# Reshaping a nanobody against the glutaredoxin-like protein NrdH

The target is the glutaredoxin-like protein NrdH from Eubacteriales: MEKVIVYTSNSCTYCTAVKNYLKQNDVEFEERNVSKPEYRKELINLGFMSVPVLKIGDEVIKGFDINAINNSLGL

The starting nanobody, numbered sequentially along its chain: QVQLVESGGGSVQAGGSLRLSCAASGSTFRIKGGGWFRQAPGKEREGVAALLGYDDLIYYADSVKGRFTVSLDNAKNTVYLQMNSLKPEDTALYYCAALLLPRGSYSVSAGKMYWGQGTQVTVSA

Every structure and every effect on binding described here is computed, not measured.

## CDR2 and the target's Ser9–Ser11 loop

The first design combines Asp55Tyr, Ala97Phe and Leu99Lys. The binder's Asp55 hydrogen-bonds to the target's Asn10 and Ser11, while Ala97 and Leu99 graze its Met49 and Ser50, respectively. The predicted effect is strongly negative. No reliable complex emerges, so the loss cannot be assigned to any one substitution.

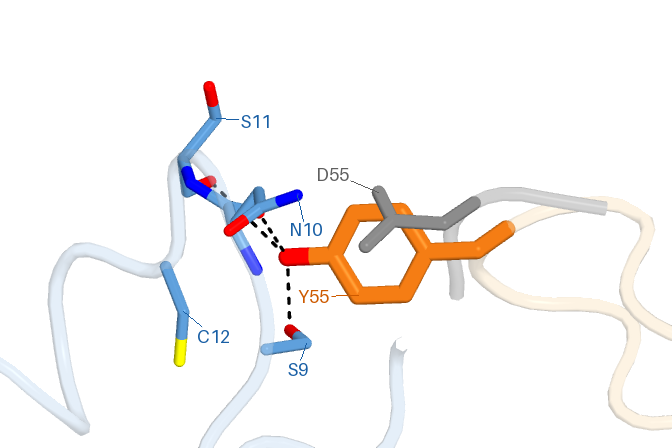
Asp55Tyr beside target Ser9 to Cys12, with the old side chain gray, the new one orange and target residues blue. In every panel, a dashed line is a polar contact in that particular model; the text goes by what most predictions agree on, which may be fewer bonds.

Next come Asp55Glu, Leu57Phe, Leu99Gln and Ser109Gly. Besides revisiting positions 55 and 99, these replace a leucine lying against target Val34 and Arg40 and a serine against target Tyr14. The design underperforms the starting nanobody in silico, and its placement is too uncertain to interpret.

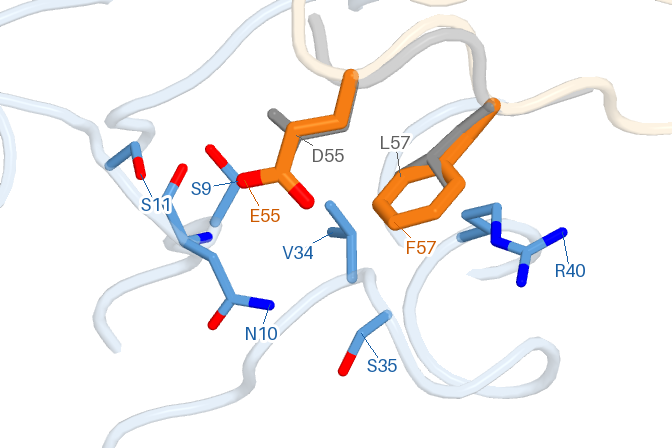
Leu57Phe and Asp55Glu near target Ser9, Ser11, Val34 and Arg40.

Asp55Glu alone lengthens the side chain bonded to target Asn10 and Ser11. The predicted effect is positive, making this the current lead. Glu55 hydrogen-bonds to target Ser9 instead, and the binder's Tyr54 lets go of target Val51. The longer acid may reach the loop more comfortably, though the contacts show no obvious net gain.

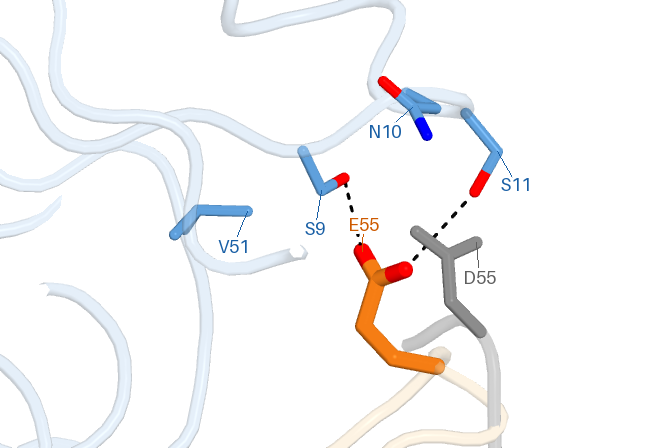
Asp55Glu with target Ser9, Asn10, Ser11 and Val51.

## Target Met49 and the Arg40–Ile44 helix

Gly34Tyr, Leu57Asp, Tyr59Asp and Ser109Glu come together. Tyr59 lies across target Arg40, Lys41 and Ile44, beside Leu57; Gly34 and Ser109 only brush target Met49 and Lys62. By the model, this design is far less likely to bind, and it has no dependable binding mode. Acids might seem suited to a basic helix, but they probably cannot replace the nonpolar surface removed.

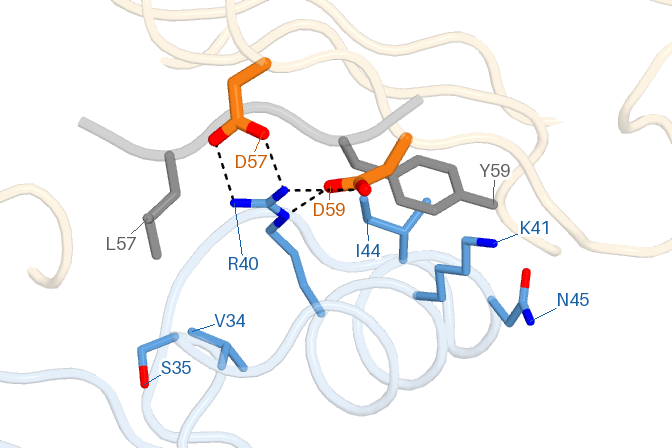
Tyr59Asp and Leu57Asp beside target Val34, Arg40, Lys41 and Ile44.

Gly34Ala adds a methyl group where the binder just reaches target Met49. It underperforms the current lead in silico. Ala34 remains peripheral, the binder's Leu52 gains target Met49, and its Val108 trades target Tyr14 for Gly63. These shifts do not clearly explain the decline.

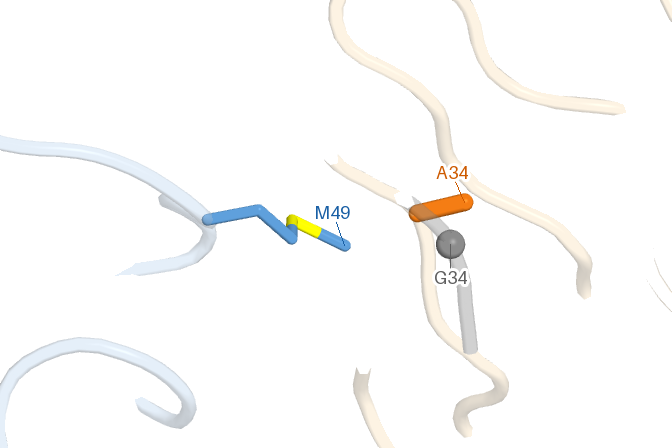
Gly34Ala next to target Met49.

Leu57Glu, Tyr59Ala and Ala97Asp alter the pair covering target Arg40 and an alanine at the edge of target Met49. The predicted effect is strongly negative, with no trustworthy complex. Lost cover over the helix and a charge beside methionine are both plausible costs.

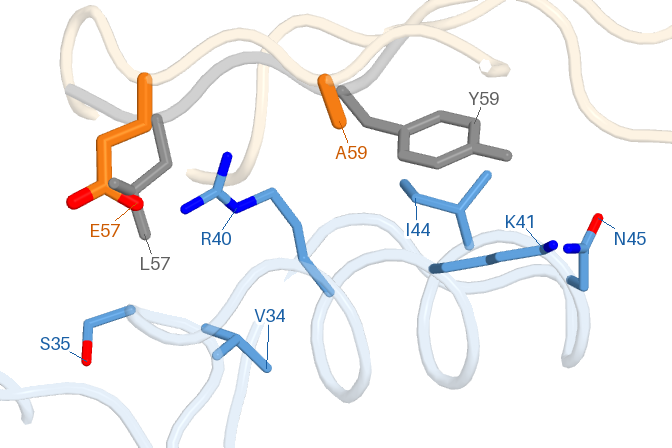
Tyr59Ala and Leu57Glu, overlaid on the earlier design's pose, near target Val34, Arg40, Lys41 and Ile44.

Tyr59Arg singly replaces the ring over target Arg40, Lys41 and Ile44. The design is much less likely to bind, by the model. The nanobody docks differently, leaving Arg59 in faint contact with target Met49 and Ser50. Losing the ring and bringing positive charge to a basic patch probably both disfavor the original arrangement.

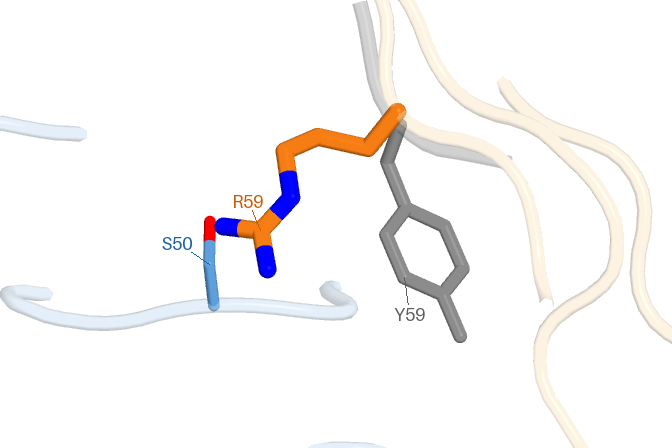
Tyr59Arg near target Ser50, with the old binder overlaid on the new pose.

## The binder's loops around target Ser50 and Lys62

The next design carries Gly34Ala, Leu99Asp, Ser109Gly and Met113Thr. Met113 rests against target Met49, which Gly34 skims; Leu99 brushes target Ser50 and Lys62, and Ser109 brushes Lys62. It outperforms the current lead in silico, and all four substitutions are carried forward.

Asp99 hydrogen-bonds to the backbone of target Met49 and Ser50 and to the Ser50 side chain, and forms a salt bridge with Lys62, to which Thr113 also hydrogen-bonds. Backbone bonds from the binder's Gly53 and Gly111 disappear. The new polar network probably outweighs them, although no substitution is isolated here, and Gly34Ala was unfavorable alone.

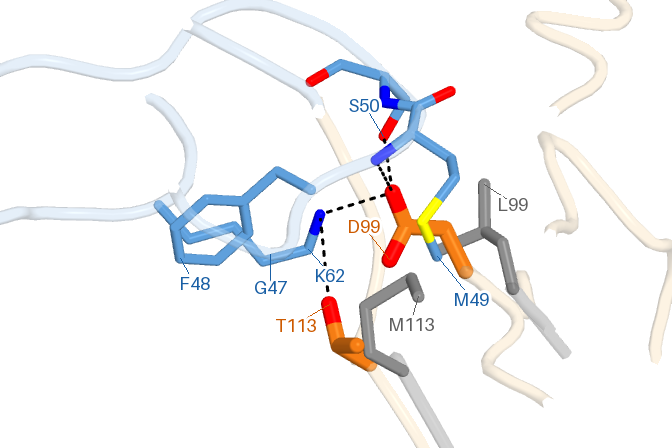
Leu99Asp and Met113Thr among target Phe48, Met49, Ser50 and Lys62.

Leu51Val, Glu55Lys, Leu57Val and Ser107Phe follow. Glu55 bonds to target Ser9 and Leu57 spans target Val34 and Arg40, whereas Leu51 and Ser107 lightly meet target Met49 and Tyr14. The predicted effect is negative. Lys55 finds no lasting partner and the shorter Val57 retains only Arg40, losses apparently not offset by a backbone hydrogen bond from Phe107 to Tyr14.

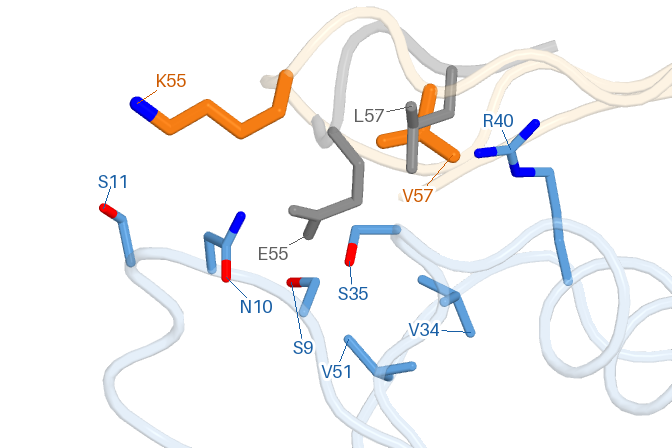
Leu57Val and Glu55Lys near target Ser9, Val34 and Arg40.

Tyr59Arg, Asp99Glu and Gly109Ile change the ring on the target helix, the aspartate bonded to target Ser50 and Lys62, and a glycine near target Tyr14. The design underperforms badly in silico and cannot be placed reliably. Tyr59Arg was already costly alone, so this says little about glutamate at 99.

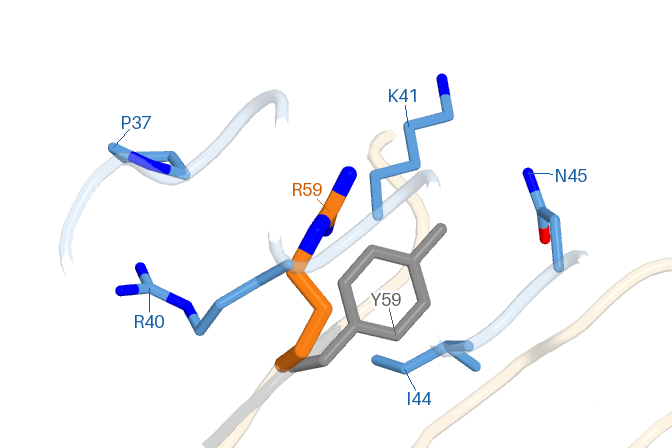
Tyr59Arg beside target Arg40, Lys41 and Ile44.

Another design joins Glu55Phe, Leu57Asn, Ile58Asp and Gly111Lys. Glu55 and Leu57 hold target Ser9, Val34 and Arg40, Ile58 bonds to Arg40 through its backbone, and Gly111 skirts target Lys62. By the model, binding is far less likely. Asp58 keeps the backbone bond, but Phe55 meets Ser9 without a hydrogen bond and Asn57 hardly reaches the helix. Lys111 may also be repelled by Lys62.

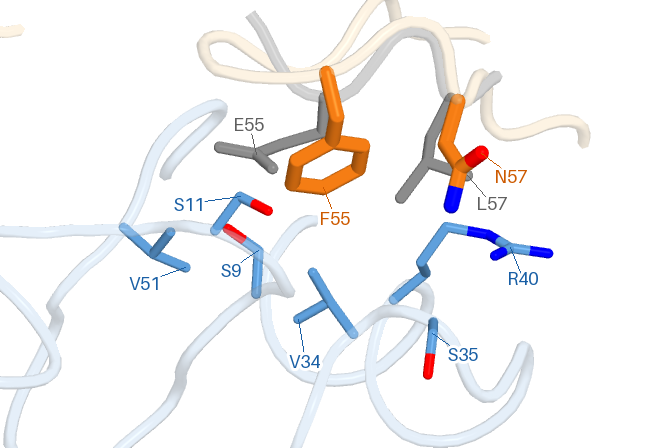
Glu55Phe and Leu57Asn near target Ser9, Val34, Ser35 and Arg40.

Ala97Ser, Ala98Glu, Asp99Thr and Ala110Asp all fall in CDR3. Ala97 contacts target Met49 and Ala98 grazes it, while Asp99 and the Ala110 backbone bond to target Ser50. The predicted effect is negative. Thr99 loses the hydrogen bonds and salt bridge, probably the main cost, even though the backbones of Asp110 and Gly111 now bond to target Lys62.

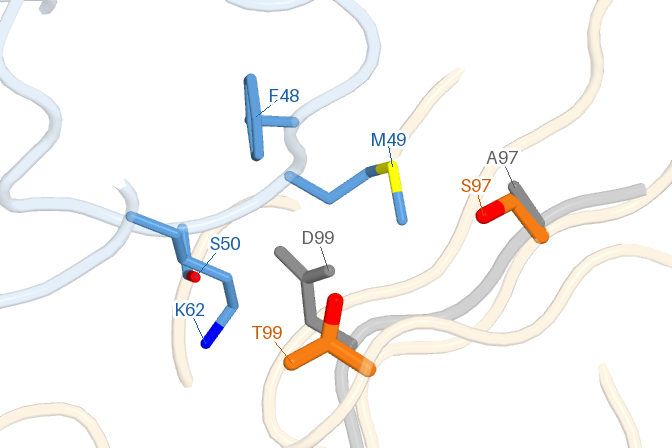
Asp99Thr and Ala97Ser beside target Met49, Ser50 and Lys62.

Ala50Ser, Leu51Ala, Asp99Met and Ser107Asn replace an alanine against target Ile44, the networked aspartate, and marginal contacts with target Met49 and Tyr14. This design falls far below the current lead in silico, without a credible docking. Methionine cannot reproduce the carboxylate's bonds, though the other substitutions may contribute.

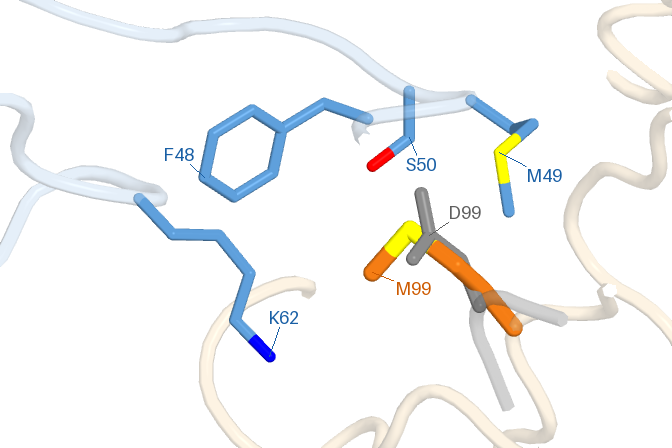
Asp99Met with target Phe48, Met49, Ser50 and Lys62.

Lys32Gln, Gly53Ile and Tyr106Thr are tested together. Lys32 leans on target Ser50; the other two have no persistent target contact. The design is more likely to bind, by the model, and becomes the current lead. Gln32 keeps Ser50 and hydrogen-bonds to target Lys62, plausibly replacing repulsion between lysines with attraction. Meanwhile Glu55 gains target Val51 and loses its hydrogen bond to Ser9. Ile53 and Thr106 stay off the interface, but indirect contributions cannot be excluded.

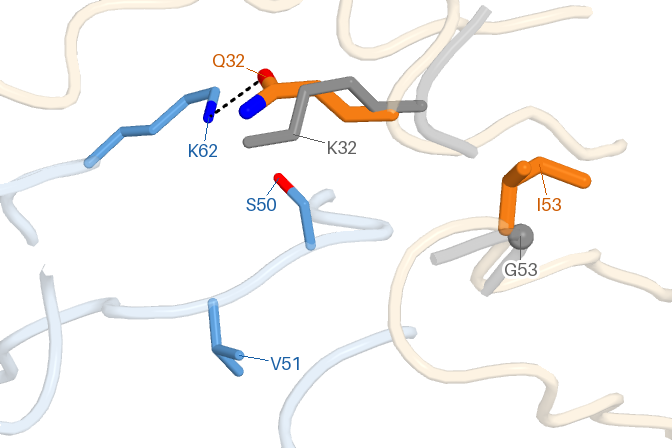
Lys32Gln and Gly53Ile near target Ser50, Val51 and Lys62.

Glu55Asp, Ser107Lys, Val108Ile and Gly111Leu come next. Glu55 sits against target Ser9 and Val51, and Val108 against target Tyr14 and Phe64; Ser107 and Gly111 just reach Tyr14 and Lys62. The predicted effect is negative. Asp55 bonds to target Ser9 and Ser11, and Ile108 and Leu111 add contact, but Gln32 loses Ser50 and Lys62. Leu111 may be crowding the polar group around that lysine.

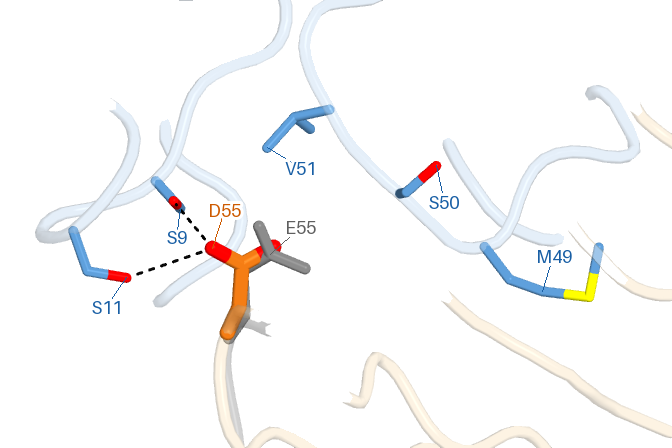
Glu55Asp with target Ser9, Ser11 and Val51.

Asp99Leu restores the starting residue where aspartate bonds to target Met49 and Ser50 and lies against Lys62. It underperforms in silico. Leu99 only skims all three, and Gln32 loses its contacts too, despite new hydrogen bonds from Glu55 and Gly111. This single substitution supports Asp99 as the organizer of the polar cluster.

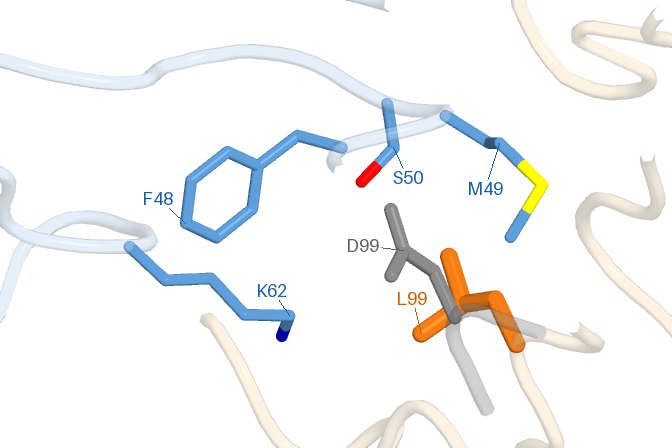
Asp99Leu among target Met49, Ser50 and Lys62.

## CDR2 between target Arg40 and Val51

Leu52Thr shortens a side chain bridging target Arg40 and Met49. The predicted effect is strongly negative. Thr52 keeps Met49 but no longer reaches Arg40, while Glu55 regains its bond to target Ser9. Leucine's length and nonpolar bulk probably fill the space between the target's helix and loop.

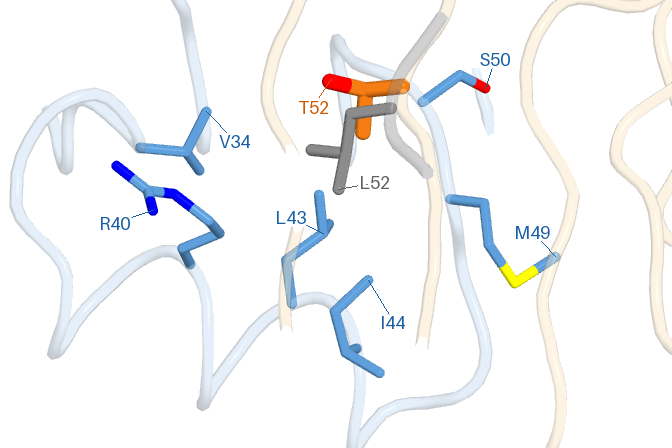
Leu52Thr between target Arg40, Ile44 and Met49.

Leu51Arg, Leu52Asp, Leu57Ala and Tyr59Phe change a leucine grazing target Met49 and the three side chains lying on target Arg40. The design is much less likely to bind, by the model. Phe59 preserves the tyrosine's contacts, but Asp52 and Ala57 make only glancing ones, and Gln32 disengages. Losing the leucines at 52 and 57 is the likelier cause.

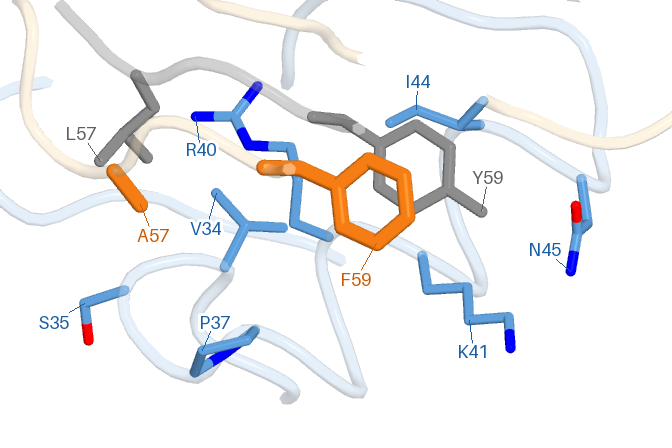
Tyr59Phe and Leu57Ala beside target Val34, Arg40, Lys41 and Ile44.

Ala34Tyr, Glu55Leu and Thr113Asn replace residues that respectively brush target Met49, contact Ser9 and Val51, and rest on Phe48. The design underperforms the current lead in silico. Asn113 adds hydrogen bonds to target Gly47 and Lys62, but Leu55 loses Ser9, Tyr34 stays peripheral, and Gln32, Ala97 and Asp99 each give up a contact. The additions may disturb an already well-fitted region.

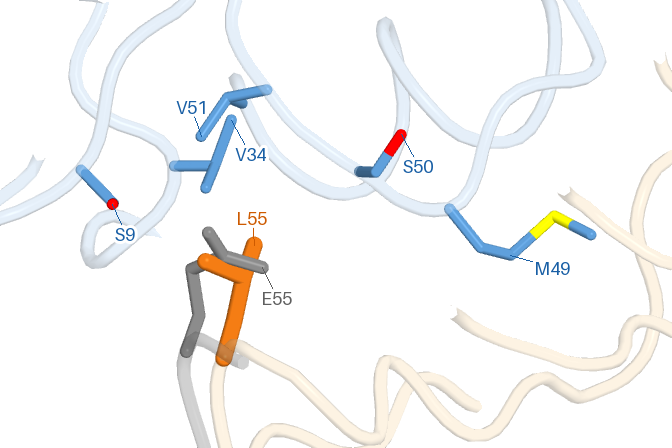
Glu55Leu near target Ser9, Ser50 and Val51.

## What NrdH wants from a binder

The best design carries Lys32Gln, Gly34Ala, Gly53Ile, Asp55Glu, Leu99Asp, Tyr106Thr, Ser109Gly and Met113Thr. It far outperforms the starting nanobody in silico, and its interface is predicted with confidence.

Its sequence is: QVQLVESGGGSVQAGGSLRLSCAASGSTFRIQGAGWFRQAPGKEREGVAALLIYEDLIYYADSVKGRFTVSLDNAKNTVYLQMNSLKPEDTALYYCAADLLPRGSTSVGAGKTYWGQGTQVTVSA

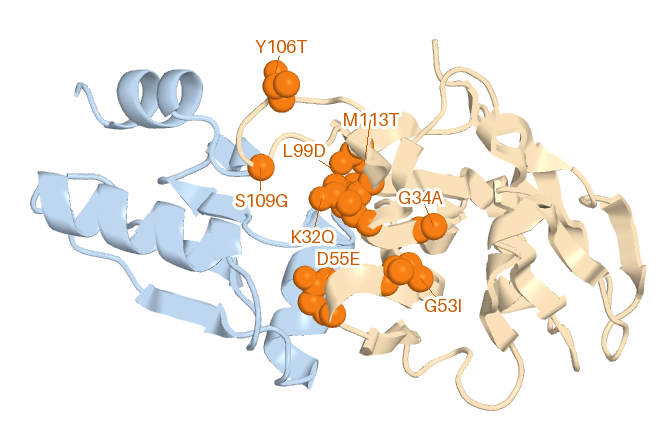
The whole final complex, with the target pale blue, the binder pale orange and side chains that differ from the start as orange spheres.

The predictions favor broad nonpolar cover over the target's Arg40–Ile44 helix, from the binder's Leu52, Leu57 and Tyr59. Single substitutions support positions 52 and 59 most directly. Phenylalanine at 59 keeps the contacts, but appears only in a poorly performing combination. Framework Phe37 and Trp115, with Ala97 and Thr113, cover the target's Gly47–Met49 stretch, and Val108 meets its Tyr14 and Phe64.

Around target Ser50 and Lys62, the predictions favor polar partners: a short acid at binder position 99 and, less certainly, neutral glutamine at 32. At 55, glutamate is preferred to aspartate, although its partners shift between designs.

They disfavor shrinking or charging the side chains on the helix, and removing the carboxylate at 99. Extra contacts at the margins deserve caution, since designs that gain them while loosening the Gln32–Asp99 cluster are predicted to bind less well.